The target is a DUF1795 domain-containing protein from Enterobacterales. Its site spans a β-sheet and a neighbouring helix, with hydrophobic side chains set among polar and charged ones. A 73-residue minibinder lays its own helix across this surface, while its strands and loops meet the edges.

Target sequence: MSELSSFTLLNEGQIILPDGYQDRTVNIFTSFAKDAPSFTVSRDSLEPNEALAAYIDRQLAQMQQHLKQWQQSERCPATLGENLSHGEIVHGSYQRNGRQVWQQQAVFNLQGAHILVFTMTATVMLTEADNVLFDSLLKRFRLHA

Starting binder sequence: GPEYVQDVPVPVDLKEPRRFQFNDDIVVEARPLGGGRALLRIRIKGSSKEPPFLITTVAAAILRQLEEEARRQ

Co-folded model of the target and the binder:
Amino acid sequence: MSELSSFTLLNEGQIILPDGYQDRTVNIFTSFAKDAPSFTVSRDSLEPNEALAAYIDRQLAQMQQHLKQWQQSERCPATLGENLSHGEIVHGSYQRNGRQVWQQQAVFNLQGAHILVFTMTATVMLTEADNVLFDSLLKRFRLHA
Amino acid sequence: GPEYVQDVPVPVDLKEPRRFQFNDDIVVEARPLGGGRALLRIRIKGSSKEPPFLITTVAAAILRQLEEEARRQ
């Protein structure tokens, strides 16, 4: 295999990153509606010989370490796109400034060591309608050709 | 000790720089970018590896707070 240079896609086009550069882009999408959840997409890479499950262990440990009253669900299977990748989804909550913040995070290993993390965040407990919305976002994901 | 730093652009119109002590280990410095955007510089003590779960969690929380403040004005 290969740690080949990857393309980083922009709305306007794409660039080829030099060796030693990593795409640390975080995309954040919000709604005009006052209390609607936000969505984010972030990127990472697995360590050599690291399984996705171990990667997720590390990420959740950091959440518990740094967030007040972090609580999480069991980890459940999740699917990206039309069976493009099988990963995990975790619901969580924490307290900040006297408010509960609720979220769900879905994590996938794509080709090679590439990690894609999708997060939905709200200031009220996520509902089944929110879960359907998030699942629709995941199911509609497509790789660029 | 080790510290992880990441800049995250967010879609909110910020009038002046702001600083948020998110918790004991995390500081966010927000500054205007113009064009309805701001840049969040997120600093996390105790990690030298990228923590995307935590970065996105912190960015979303600060963005929500800034959006709420902007609507009150």

All structures and outcomes described here are computed predictions, untested by experiment. Each trial alters the reference, meaning the best design so far, and its changes are carried forward only if it becomes the new reference.

The first trial combines K49T and E50D, and computed binding stays about the same. The binder's loop gives up the salt bridge from Lys49 to target Glu47. Its new Asp50 gains a backbone hydrogen bond to target Gln59 but, like the glutamate before it, holds a negative charge near target Asp44. Either the salt bridge matters little or the gain offsets its loss.

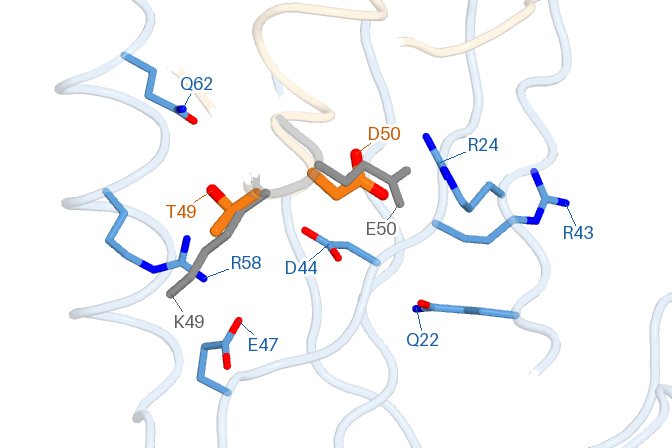
K49T and E50D near target Asp44, Glu47 and Arg58, with old side chains in gray, new ones in orange and target residues in blue. Throughout, dashed lines are the polar contacts of just the one model drawn; the text counts only contacts that most of the models share.

With F22Y and F53H, the design is predicted to bind worse. Phe53, on the binder's helix, sits in a pocket lined by target Leu60, Met63, Val107 and Val117. Histidine hydrogen-bonds to target Gln105 but no longer reaches Leu60. On a binder strand, Tyr22 trades contact with target Leu67 for a hydrogen bond to target Tyr94. Both changes add polarity at hydrophobic contacts, and either could be responsible.

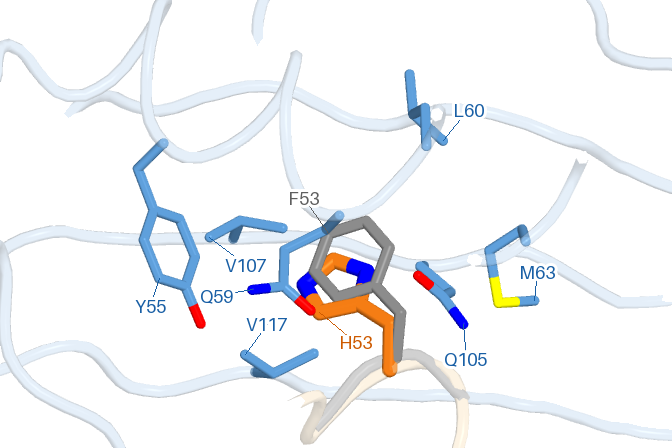
F53H among target Leu60, Met63, Gln105, Val107 and Val117.

The pair T57I and I62Q underperforms in silico. Thr57 of the binder's helix hydrogen-bonds to target Gln103; isoleucine, lacking a hydroxyl, merely rests against it and also loses touch with target Leu67. Leaving the target's amide without its partner may cost more than binder Gln62 recovers through a new hydrogen bond to target Arg96.

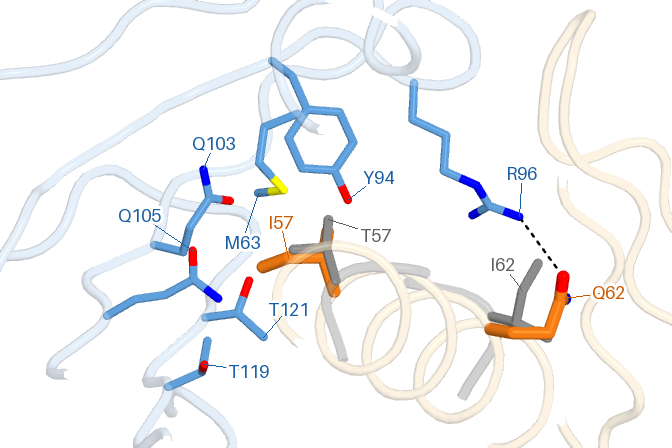
T57I and I62Q with target Met63, Tyr94, Arg96 and Gln103.

E50K with P52A leaves predicted binding essentially level. Binder Lys50 removes the like-charge pairing with target Asp44 and hydrogen-bonds to the backbone of target Arg43, while both new residues bond to target Gln59 through their backbones. No salt bridge forms, however, which suggests that reversing the charge is not sufficient in itself.

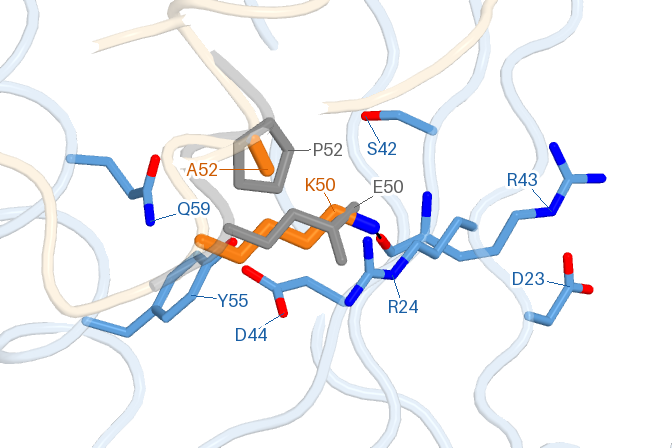
E50K and P52A beside target Arg43, Asp44 and Gln59.

When L54F and A61S are made together, computed binding goes down sharply. In the reference helix, Leu54 nestles against target Met63, His66 and Leu67, whereas Ala61 hardly meets the target. The variant cannot be placed reliably, so it offers no contacts to interpret. A rigid ring may not fit where leucine does, though the serine cannot be excluded as a cause.

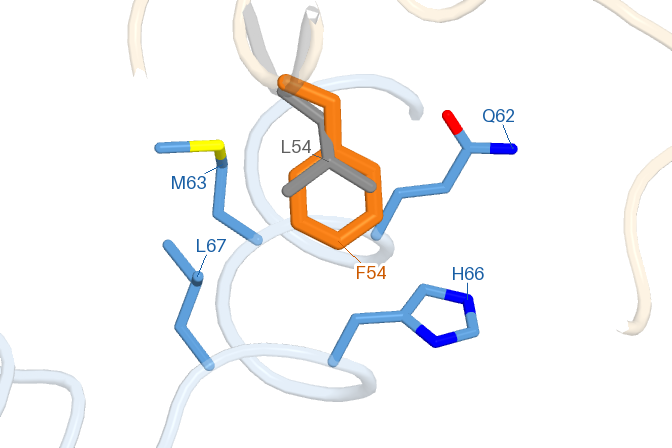
The site of L54F, with target Met63, His66 and Leu67.

A design carrying S47Y and A59F is predicted to bind worse than the reference. In the binder's loop, Ser47 hydrogen-bonds to target Gln62; tyrosine instead leans on that residue and bonds to target His66. Binder position 59 only grazes target Ile28, before and after. These contacts do not explain the decline.

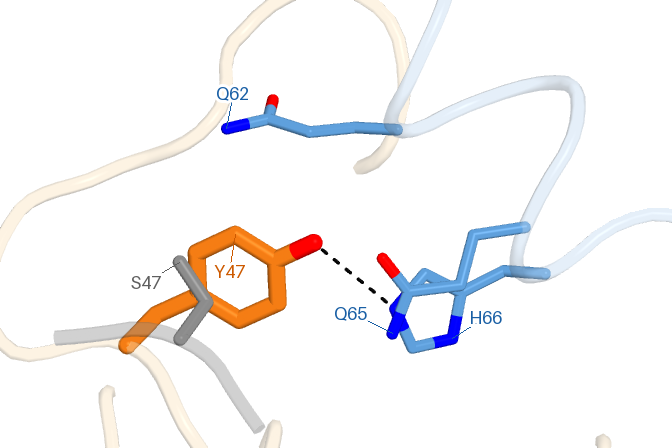
S47Y next to target Gln62, Gln65 and His66.

Computed binding goes down with K49L and I55W. Binder Leu49 lies against target Glu47 and Arg58 without the former salt bridge, and Trp55 on the binder's helix reaches target Val26 and Ser42. Since the same bridge was lost harmlessly in the K49T trial, likelier causes are a greasy side chain among charges or the bulk of tryptophan.

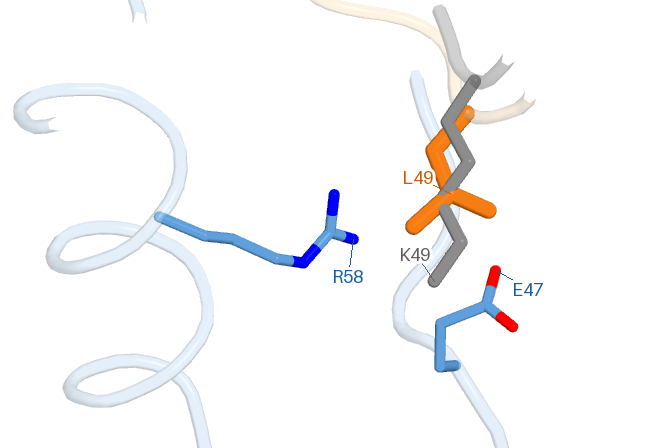
K49L with target Glu47 and Arg58.

The next trial joins V5N to F53H and underperforms in silico. The binder's first strand loses the backbone hydrogen bond from Val5 to target Arg24, and binder His53 again falls short of target Leu60. Neither histidine trial isolates that change, but together they suggest that the pocket prefers a larger, nonpolar ring.

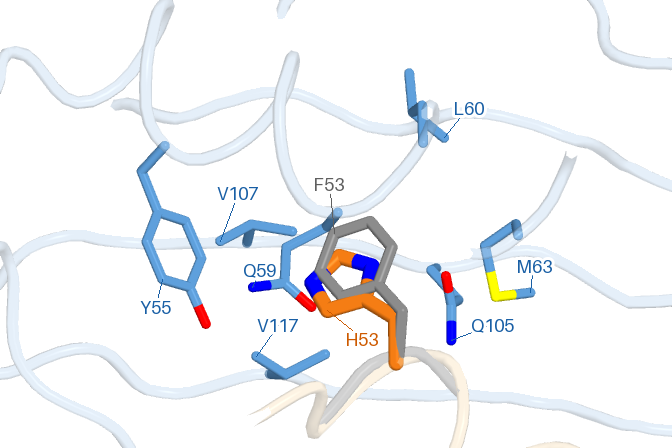
F53H with target Gln59, Leu60, Met63 and Gln105.

I44V and S47H make no appreciable difference to computed binding. Binder strand position 44 stays at the fringe of target His66. Binder His47 touches target Gln62 and hydrogen-bonds to His66 much as tyrosine did, so the earlier decline may reflect tyrosine's size or the accompanying A59F.

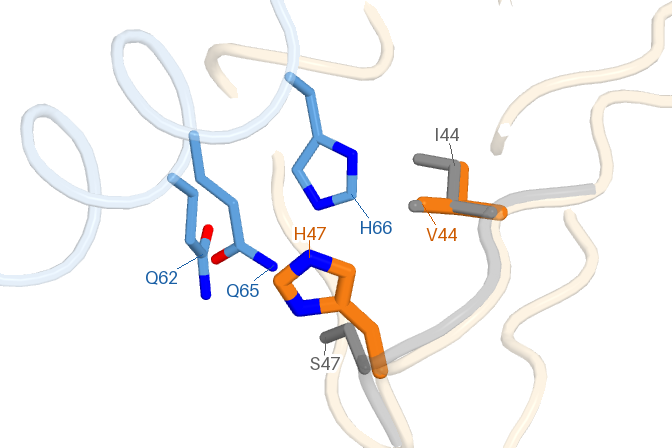
I44V and S47H near target Gln62, Gln65 and His66.

With E50R and E67R, the design outperforms the reference in silico and takes its place. Where binder Glu50 faced a like charge, Arg50 forms a salt bridge with target Asp44, a hydrogen bond to target Gln22 and a backbone hydrogen bond to target Gln59. On the binder's helix, Arg67 turns a marginal contact with target Thr30 into a hydrogen bond. Arginine's long reach and broad guanidinium group plausibly suit both polar patches, although the shares of the two changes cannot be separated.

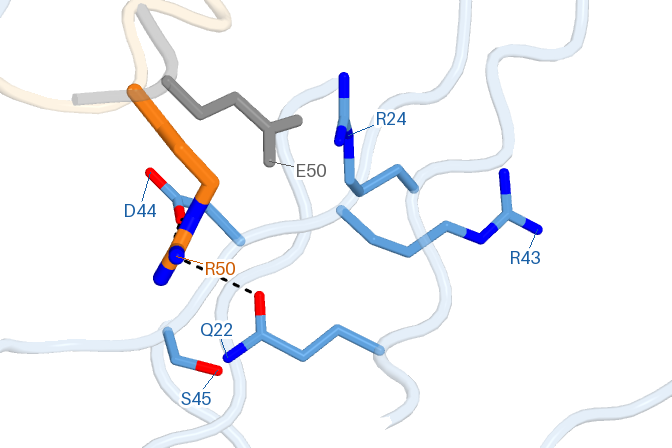
E50R beside target Gln22, Arg24 and Asp44.

Against this new reference, I44V with S47T is predicted to bind about equally well. Binder Val44 touches target His66 as isoleucine does, and the hydroxyl of binder Thr47 can stand in for serine's, keeping the hydrogen bond to target Gln62. Both changes conserve the local chemistry.

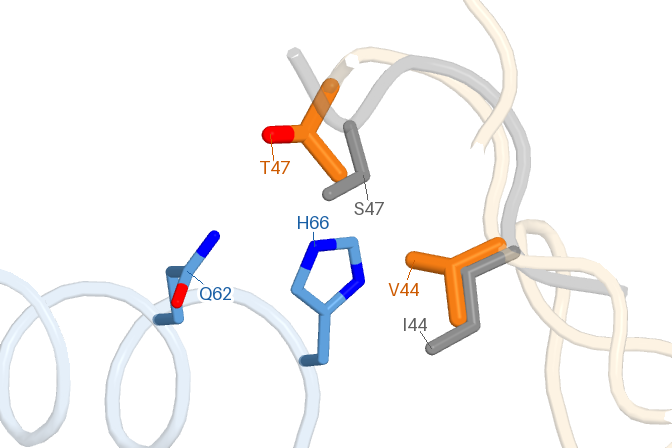
I44V and S47T with target Gln62 and His66.

Q6I and F53K yield a design predicted to bind far worse. Binder Lys53 still runs alongside target Leu60 and Met63 and hydrogen-bonds to target Gln105, but it abandons Val107 and Val117 on the target's sheet. Burying a charge with no counter-charge is probably costly. Binder Ile6 also forfeits glutamine's hydrogen bond to the backbone of target Arg24, which may add to the loss.

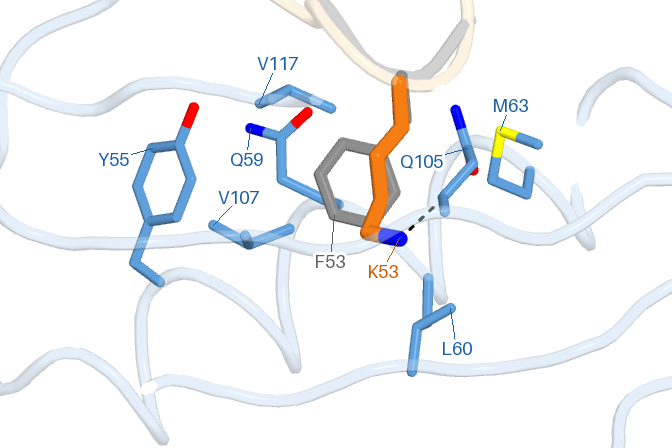
F53K among target Leu60, Met63, Gln105, Val107 and Val117.

Computed binding goes up with K45R and P52V, and both join the reference. Near the start of the binder's helix, Val52 keeps proline's contact with target Asp44 and adds a backbone hydrogen bond to target Gln59, perhaps through the amide hydrogen that proline lacks. Yet alanine made that bond too, in a trial with no gain. Binder position 45 remains peripheral and some hydrogen bonds elsewhere disappear, so the contacts explain this result poorly.

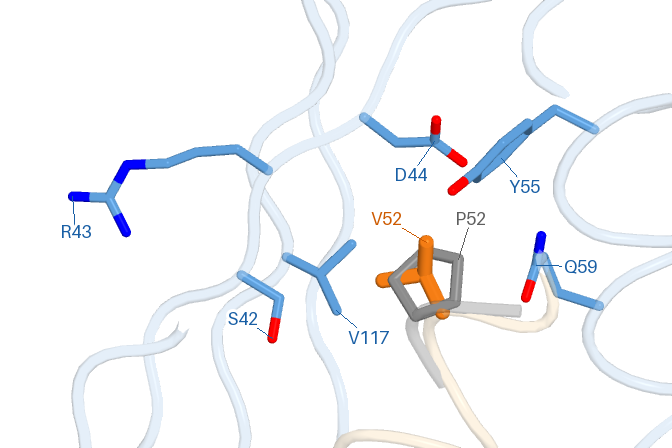
P52V near target Asp44, Gln59 and Val117.

The combination of V52M and I62W underperforms in silico. Binder Met52 retains valine's contacts and extends to target Ser42, while binder Trp62 finds no lasting partner. Elsewhere the binder gains contacts with target Arg96 but loses hydrogen bonds to the target backbone at Arg24 and Ala36. The larger side chains may shift how the whole binder sits.

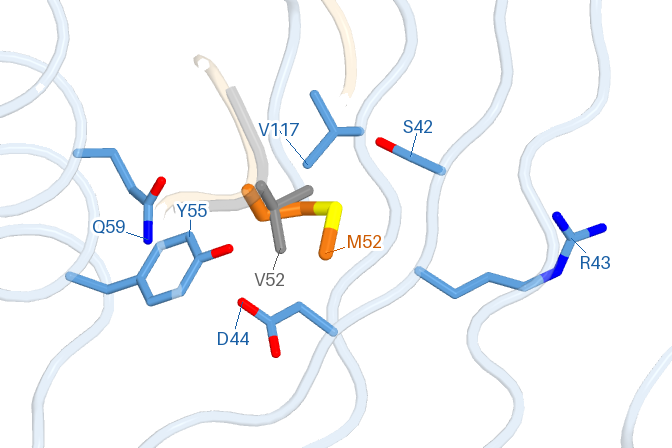
V52M near target Ser42, Asp44 and Gln59.

After P11Y and F53M, predicted binding is worse. Tyr11, in a binder loop, makes no stable contact. Binder Met53 preserves the contacts with the target's helix but loses target Val107 and Val117. As methionine is itself nonpolar, the pocket seems to favor the shape of a phenyl ring as well as its hydrophobicity.

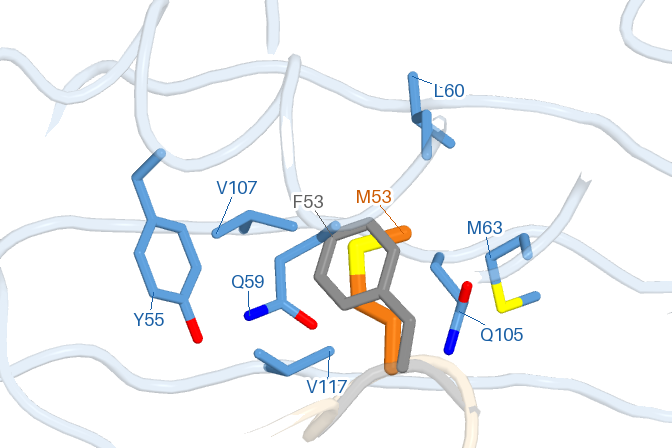
F53M among target Leu60, Met63, Val107 and Val117.

The design with T56A and A61M is predicted to bind better and becomes the reference. Binder Ala61 scarcely reached the target, whereas Met61 spreads over target Val101, Thr121 and Thr123, whose methyl groups suit a flexible nonpolar chain. Binder Ala56 gives up a hydrogen bond to target Ser42 but stays against target Thr40 and Thr119. The newly covered surface, perhaps helped by the smaller residue at 56, appears to outweigh both that loss and a broken salt bridge from binder Glu68 to target Arg99.

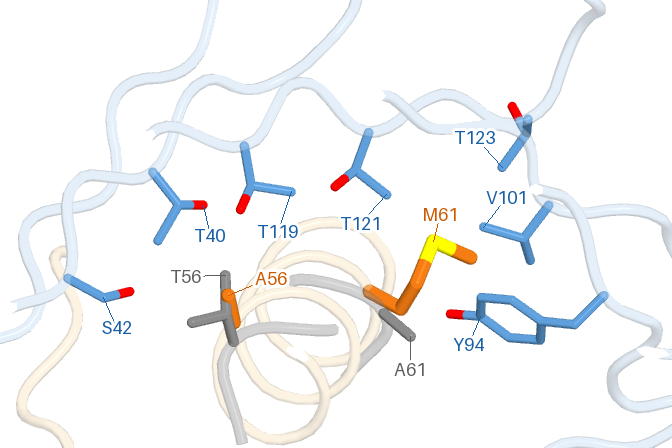
T56A and A61M with target Thr40, Ser42, Val101, Thr119, Thr121 and Thr123.

P51Q together with T57R sends computed binding down. Binder Arg57 hydrogen-bonds to target Gln103 and Gln105 but drops the bond that threonine now makes to target Tyr94. In the binder's loop, Gln51 comes against target Gln62, while Gly46 and Ser47 lose their hydrogen bonds to the target's helix. Taken with the isoleucine trial, this suggests that position 57 suits a side chain both small and polar.

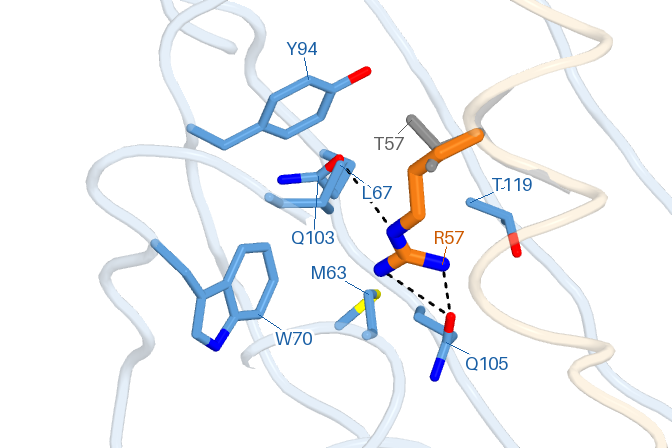
T57R among target Met63, Tyr94, Gln103 and Gln105.

With P9I and S47N, the design roughly matches the reference in silico. Binder strand position 9 only brushes target Val26 with either side chain. Binder Asn47 lets go of target Gln62, implying that serine's hydrogen bond at this edge contributes little.

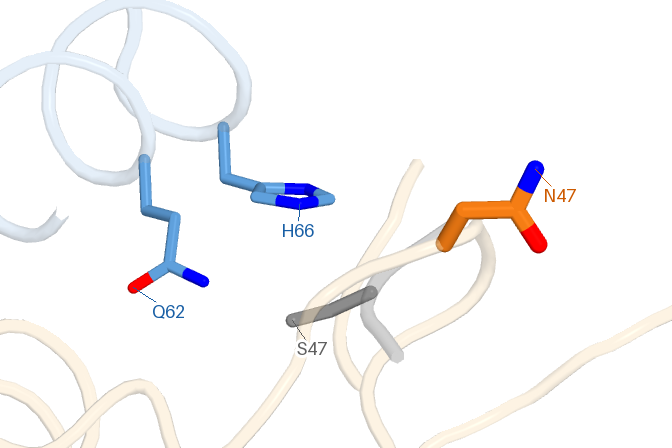
S47N near target Gln62 and His66.

I44K paired with R50K is predicted to bind worse. Binder Lys44 maintains the contact with target His66. In the reference, binder Arg50 forms salt bridges with target Asp44 and Glu47 and hydrogen-bonds to the backbone of target Ser45. Lysine loses these while remaining near the positive charge of target Arg24. The change at 44 may contribute, but the pattern agrees with the E50K trial: the guanidinium group seems to offer more than charge alone.

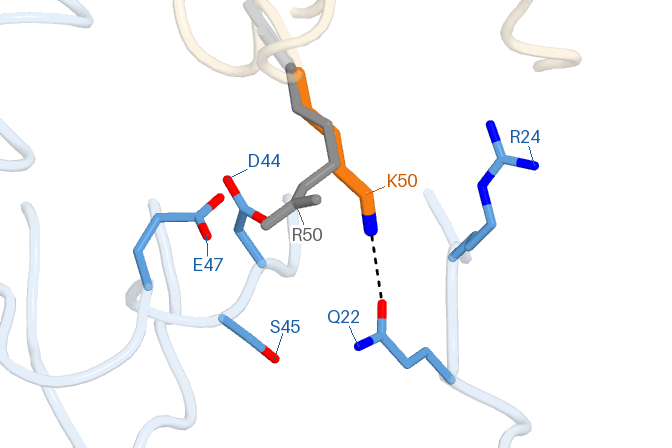
R50K with target Arg24, Asp44, Ser45 and Glu47.

The best design overall carries K45R, E50R, P52V, T56A, A61M and E67R. It is predicted to bind far better than the starting binder, and its interface is modelled with confidence.

Final binder sequence: GPEYVQDVPVPVDLKEPRRFQFNDDIVVEARPLGGGRALLRIRIRGSSKRPVFLIATVAAMILRQLREEARRQ

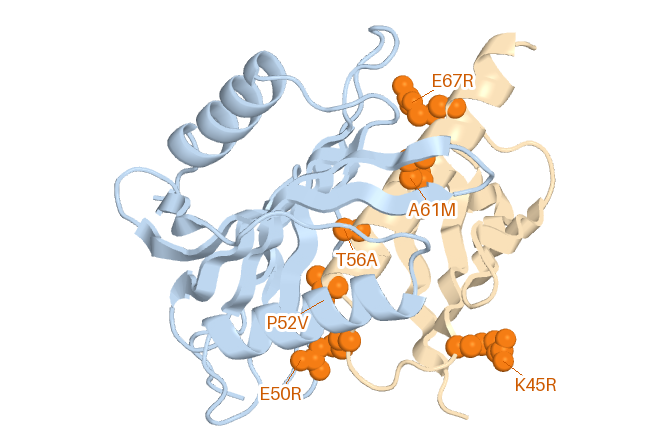
The whole final complex, with the target in pale blue, the binder in pale orange and side chains that differ from the start as orange spheres.

For this target, the predictions favor a binder helix with a closely fitted, mostly nonpolar face. On that face, Phe53 spans the pocket from target Leu60 and Met63 to Val107 and Val117, and Leu54 lies against target Met63, His66 and Leu67. A small hydroxyl-bearing residue at binder position 57 serves target Tyr94 and Gln103. Methionine at 61 covers the patch around target Val101, accompanied by compact residues at binder positions 52 and 56.

Around this core, the predictions favor arginine at binder position 50, facing target Asp44 and Glu47, together with arginine at 67, facing target Thr30. Binder position 47 accepts several modest polar side chains, and 44 accepts valine or isoleucine. Because the changes came in pairs, each preference is an inference. On that basis, the choices to avoid in the binder are polar, charged or flexible replacements for Phe53, a phenyl ring at 54, isoleucine or arginine at 57, and large aromatic residues at the marginal helix positions 55, 59 and 62.